# Shaping a nanobody against a 2Fe-2S ferredoxin-type protein

The target is a 2Fe-2S ferredoxin-type domain-containing protein from Bacteriovoracales.

Target sequence: MWQIKVKGLASGKVWTFGIQSDQLRTDILSFLRAQGLPIASSCSGKGQCEKCVFNESNLSCREWVKNWVGKEITFTYL

Starting nanobody, numbered sequentially along the chain: EVQLVESGGGVVQPGGSLRLSCVASRIGYRLNAIAWYRQTPGNQRDWLATITTYGMTEYADSVKGRFTVSRDNAKNTVYLQMNSLRPEDTALYYCRDILKGYWGQGTLVTVSS

Predicted starting complex, target first:
Amino acid sequence: MWQIKVKGLASGKVWTFGIQSDQLRTDILSFLRAQGLPIASSCSGKGQCEKCVFNESNLSCREWVKNWVGKEITFTYL
Amino acid sequence: EVQLVESGGGVVQPGGSLRLSCVASRIGYRLNAIAWYRQTPGNQRDWLATITTYGMTEYADSVKGRFTVSRDNAKNTVYLQMNSLRPEDTALYYCRDILKGYWGQGTLVTVSS
């Protein structure tokens, strides 16, 4: 139904995760960590954590899952 | 195995305020993203508000401007501040951990003169 595609540039790996309706209403970082991805948990604000930024400038702890459904997000260090 | 526990419900007059609290039953369980819902008899639970693990908030249109969700991570507690209460806000209020799917048993809010 709802899905998000994740690409890791360091690993070259691609993941696709299904999203349940309640999960639309949380942040990208928490959602992906709950899926088991080893993304840095110390995201505390803009520009502080390069490992939790996706698509060059989006802080995963500040982005809603619902806004990225059906899109590809890319983590440089993943 | 983990239950969320809501508290703070009660009877208030129209225009009044209440603050609900949401905690975990298990010692050591850290609350994640929490959503508040309410339910009236014979109806599905309606989503009201969410606060993410990192403090982002979102509200249903029906409560925006009147309800505020917040968290105190030191106390491992999420709150729902309800202001300008109306009779249609009468319901059983639940919190839910939306990453793990855990629910509470609910706390009753009655808005009546």

Every structure and every effect on binding described here comes from computation, not experiment.

## CDR2 against the target's R25, D27 and W64

Relative to the starting design, our first running best, T50→W greatly weakens the predicted association with the target. The binder's T50, in CDR2, rests against the target's R25. With tryptophan there, the nanobody has no reliable modelled placement, which suggests that the double ring is too large for the site.

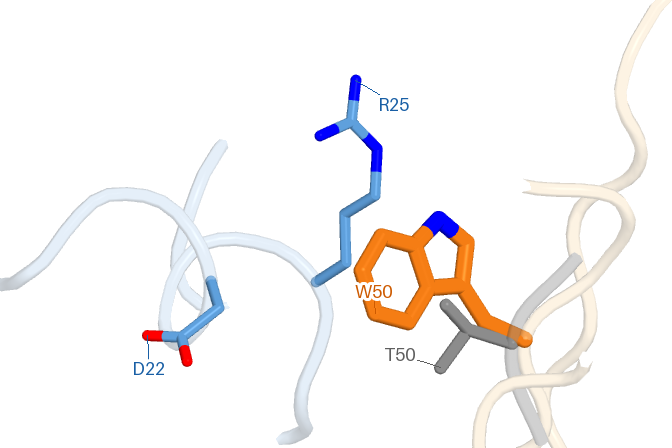
T50→W beside the target's D22 and R25, with the old side chain in gray, the new one in orange and target residues in blue. Here and below, any dashes link polar atoms that lie close in one sampled model; the text follows the consensus of the predictions, so the two can differ.

The way I see it, Y54→R/T57→N is a large loss for predicted binding. The binder's Y54 lies against the target's D27, L29 and C61, while its T57 only grazes the target's W64. The variant cannot be placed with confidence. Trading a packed ring for a flexible, charged chain is a plausible cause, but neither substitution is tested alone.

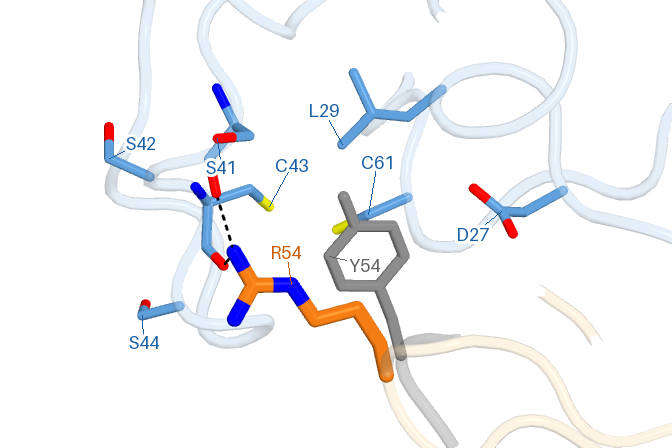
Y54→R with the target's D27, L29, C43 and C61.

In predicted binding, the T50→Y variant underperforms the running best. Tyrosine leaves the target's R25 to lean on its T26 and W64 and hydrogen-bond to its D27. Meanwhile the binder's T52 loses the target's T26, and its Y54 and M56 both lose the target's D27. A large residue at position 50 seems to make contacts at its neighbours' expense.

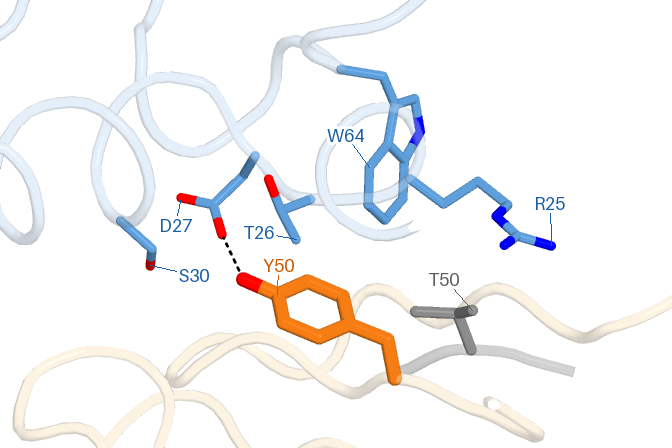
T50→Y among the target's R25, T26, D27 and W64.

M56→F/T57→M is expected to impair binding. The binder's M56 spans the target's D27, R62 and W64, whereas phenylalanine keeps only R62 and picks up the target's G45. Position 57 remains peripheral. The binder's T50 gains a hydrogen bond to the backbone of the target's R25, but its T52 loses the target's T26. A flexible methionine at 56 may follow this surface better than a rigid ring.

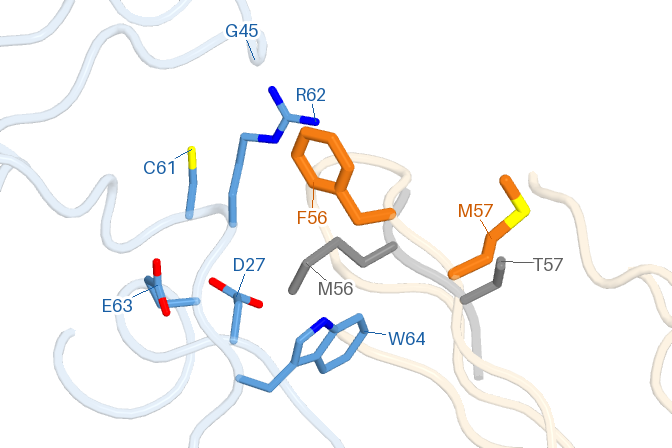
M56→F/T57→M near the target's D27, G45, R62 and W64.

Relative to the running best, T52→D/Y54→F sharply weakens the modelled association, and no dependable structure emerges. The binder's T52 normally touches the target's T26 and W64. Aspartate would bring a negative charge near the target's D27, while phenylalanine removes the hydroxyl at 54. Either could contribute.

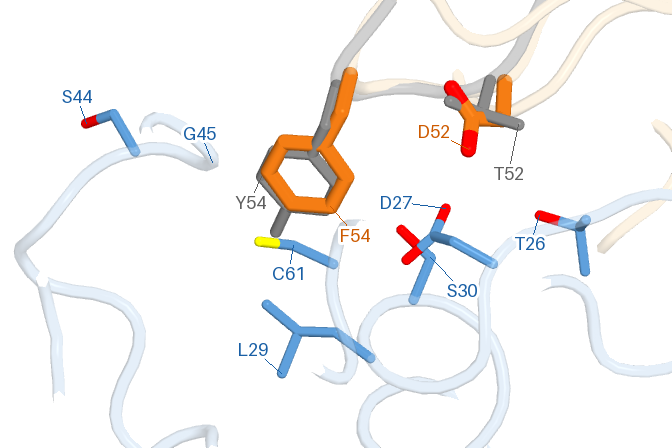
T52→D/Y54→F with the target's T26, D27, L29 and C61.

## The loops around the target's T26 and S30

As I read the prediction, A33→S is a gain for binding. In CDR1, alanine hardly reaches the target's T26, whereas serine hydrogen-bonds to it. The added hydroxyl appears to supply a polar partner with little extra bulk. This variant becomes the running best.

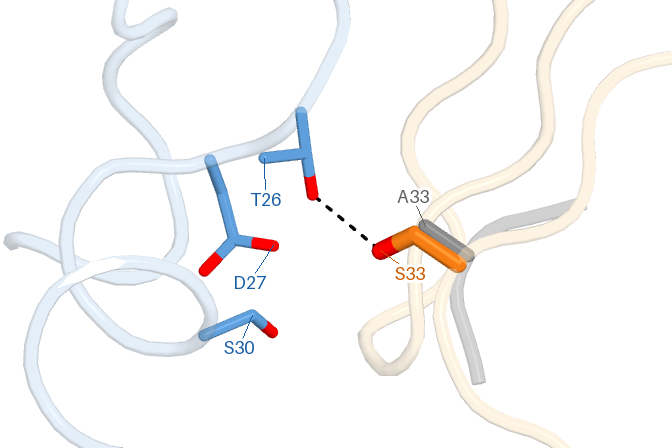
A33→S beside the target's T26, D27 and S30.

The L99→I variant's computed binding parallels that of the running best. Leucine in CDR3 covers the target's T26, S30 and A34. Isoleucine, which branches closer to the backbone, keeps the first two, so the A34 contact seems dispensable. Leucine stays.

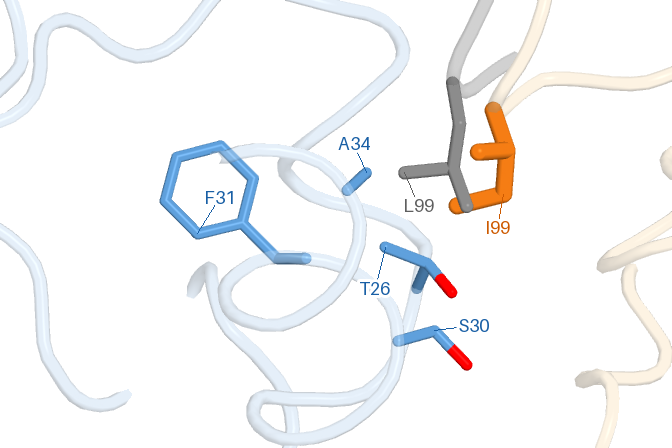
L99→I against the target's T26, S30, F31 and A34.

S33→G/T57→G is predicted to impair binding severely. Glycine at 33 gives up the hydrogen bond to the target's T26, while position 57 still only brushes the target's W64. The binder's T52 also loses the target's T26, and its I98 loses the target's D22 and R25, although its M56 gains the target's E63. The missing bond likely matters, and two glycines may also loosen the loops.

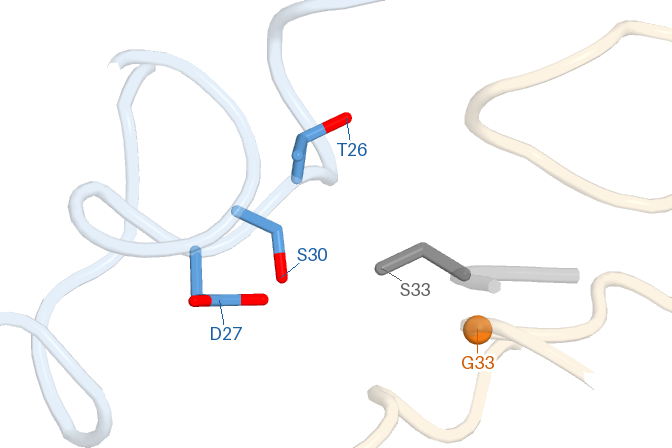
S33→G near the target's T26, D27 and S30.

Relative to the running best, T50→A/T53→I/Y54→N leaves the predicted association about the same and is not kept. Alanine fits against the target's R25. Isoleucine drops the hydrogen bond to the target's S30, and asparagine surrenders most of tyrosine's packing. The binder's L99 gains the target's F31, while its T52 loses the target's D27. The contacts do not explain why these losses cost so little.

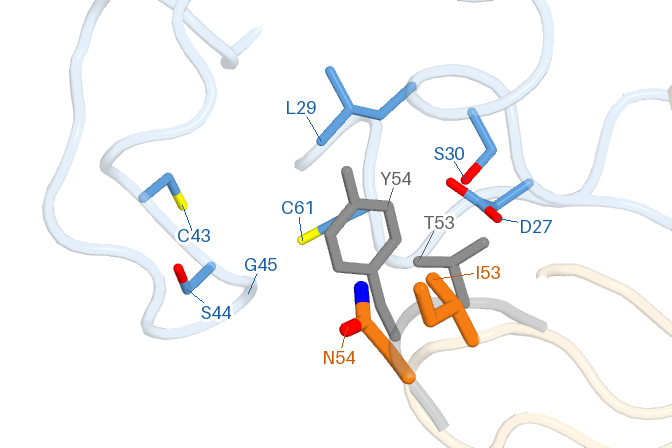
T53→I/Y54→N with the target's D27, L29, S30, G45 and C61.

## Around the target's charged D22 and K66

To my eye, T52→V/E58→G/I98→R is a heavy loss for modelled binding. The variant has no trustworthy placement, so we can reason only from the old contacts. Glycine cannot make the salt bridge that joins the binder's E58 to the target's K66. Valine removes a hydroxyl beside the target's T26 and D27, and arginine at 98 puts a positive charge near the target's R25, albeit also near its acidic D22.

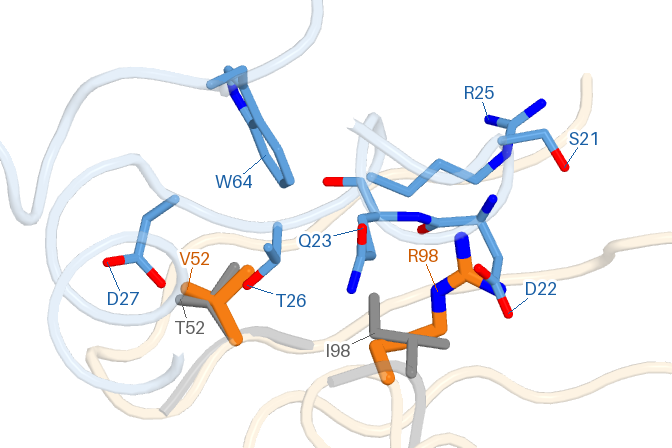
T52→V/I98→R, laid onto the earlier design's pose, with the target's D22, R25, T26, D27 and W64.

The T57→G/R96→W/L99→D variant falls far short of the running best in predicted binding. Its position on the target is likewise uncertain. Tryptophan cannot reproduce the salt bridge from the binder's R96 to the target's D22, and aspartate puts a charge where leucine covers the target's T26, S30 and A34. We cannot divide the blame among the three substitutions.

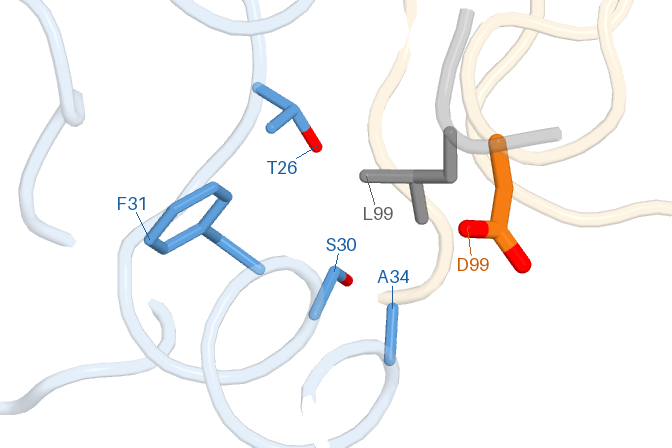
L99→D beside the target's T26, S30, F31 and A34.

T52→V/E58→R is expected to impair binding greatly. Valine touches the same target residues as threonine: T26, D27 and W64. Arginine still lies against the target's W64, but the salt bridge to its K66 is gone. That is the visible loss, though unchanged neighbours at 52 need not mean unchanged energy.

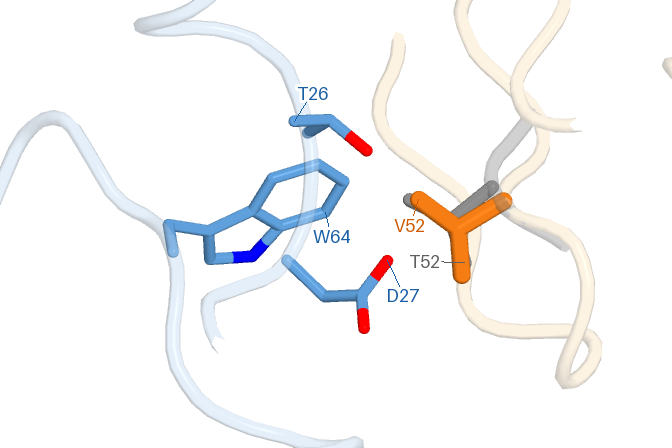
T52→V among the target's T26, D27 and W64.

Relative to the running best, E58→R alone weakens the computed association. Arginine keeps contact with the target's W64 but sets a like charge beside its K66. A hydrogen bond gained between the binder's framework Y37 and the target's D22 does not compensate. The loss is milder than with T52→V added, suggesting that valine has its own cost, perhaps because these polar surroundings suit a hydroxyl.

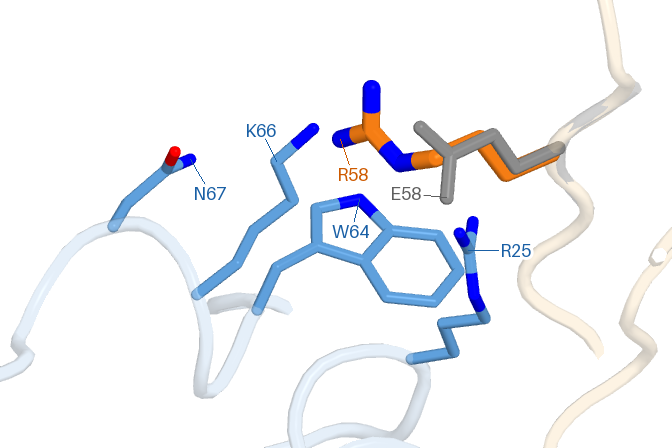
E58→R near the target's W64 and K66.

## The CDR2 tip at the target's L29 and S30

The way I see it, T53→S is a non-event for predicted binding. Threonine hydrogen-bonds to the target's S30, which serine scarcely reaches, and the binder's L99 slips off the target's T26. As the earlier isoleucine at 53 also suggests, this bond seems to add little. Threonine is retained.

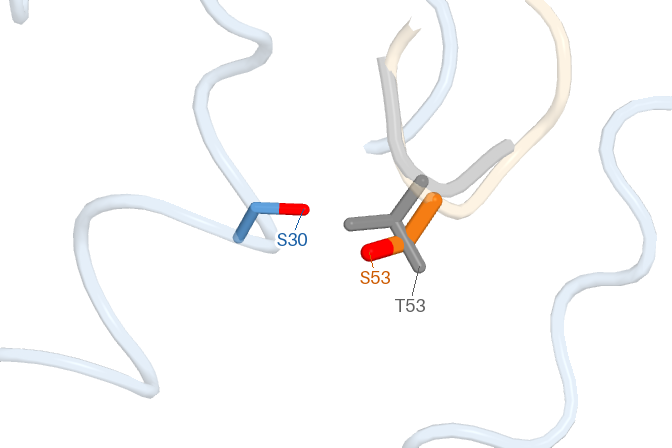
T53→S beside the target's S30.

The Y54→L variant underperforms the running best in modelled binding. Tyrosine spreads over the target's D27, L29, S30 and C61, while leucine holds only C61, and the binder's T52 loses the target's T26. The broad ring seems to fit this patch better. It is not indispensable, however, since asparagine is tolerated alongside T50→A/T53→I.

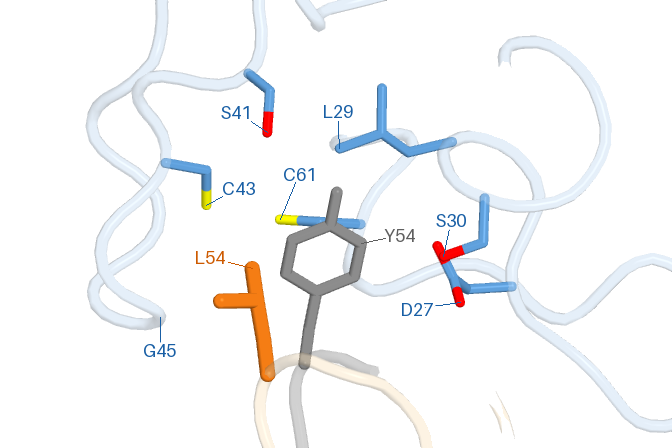
Y54→L with the target's D27, L29, S30 and C61.

## Along the target's D22 to S30 and across to K66

E58→D/R96→H probably improves binding, going by the prediction. The shorter aspartate preserves both the packing against the target's W64 and the salt bridge to its K66. Histidine replaces the salt bridge to the target's D22 with a hydrogen bond and close packing. The binder's T50 now bonds to the backbone of the target's R25 and touches its W64. The binder's I98 shifts from the target's D22 to Q23, and its L99 leaves the target's T26. Shorter side chains may let the surfaces settle together, but neither substitution can claim the gain alone. Both join S33 in the running best.

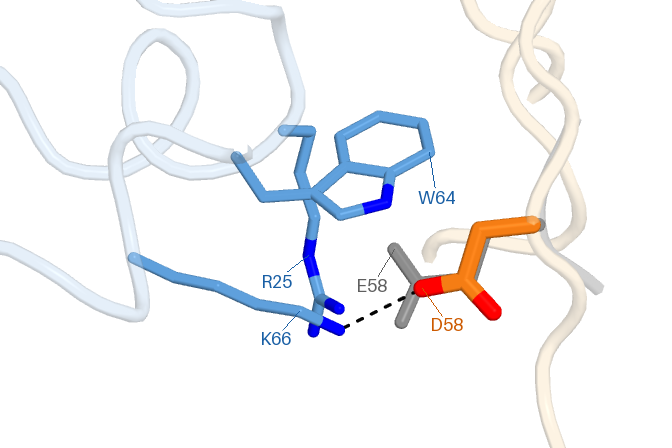
E58→D near the target's R25, W64 and K66.

Relative to that running best, S33→N/T50→N/I98→L strengthens the predicted association. The binder's N33 rests on the target's T26 and hydrogen-bonds to its D27 and S30, where serine bonds only to T26; an amide reaches farther and offers separate donor and acceptor groups. Asparagine at 50 keeps the backbone bond to the target's R25 but releases its W64. Leucine at 98 trades the target's Q23 for D22 while holding R25 and T26. The binder's L99 regains the target's T26, and its H96 loses packing against the target's D22 but keeps the hydrogen bond. The richer polar network may explain the gain, though the three substitutions are judged, and kept, together.

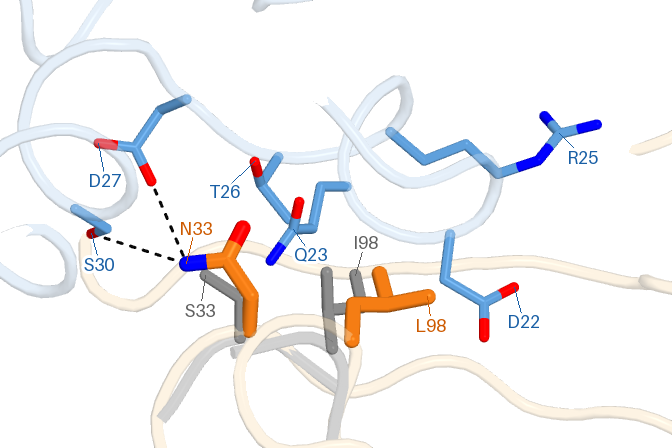
S33→N/I98→L with the target's D22, R25, T26, D27 and S30.

## The whole interface

The best design overall carries A33→N/T50→N/E58→D/R96→H/I98→L. It is predicted to bind far better than the start, with a confidently modelled interface.

Final sequence: EVQLVESGGGVVQPGGSLRLSCVASRIGYRLNNIAWYRQTPGNQRDWLANITTYGMTDYADSVKGRFTVSRDNAKNTVYLQMNSLRPEDTALYYCHDLLKGYWGQGTLVTVSS

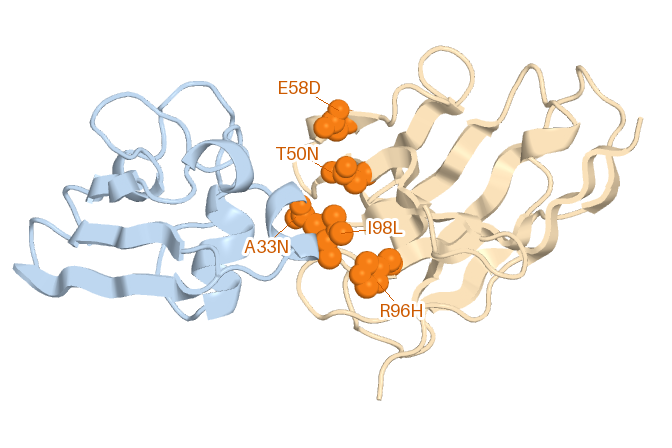
The final complex, with the target in pale blue, the binder in pale orange and side chains that differ from the start as orange spheres.

The predictions favor a binder that meets the target's D22 to S30 stretch with compact polar groups. These include a hydrogen-bonding side chain at 33, a modest one at 50 facing the target's R25 backbone, and threonine at 52. The binder's Y37 and H96 give the target's D22 its hydrogen-bond partners.

Around these, the favored packing comes from the binder's framework W47, tyrosine at 54, methionine at 56 and branched aliphatic residues at 98 and 99. Position 58 does best with an acid opposite the target's K66, while 53 is tolerant.

The predictions argue against bulky aromatics at 50, leucine at 54 and a positive charge at 58. With less certainty, because the substitutions come in combinations, they also discourage glycine at 33, valine or aspartate at 52, phenylalanine at 56, and charges at 98 or 99.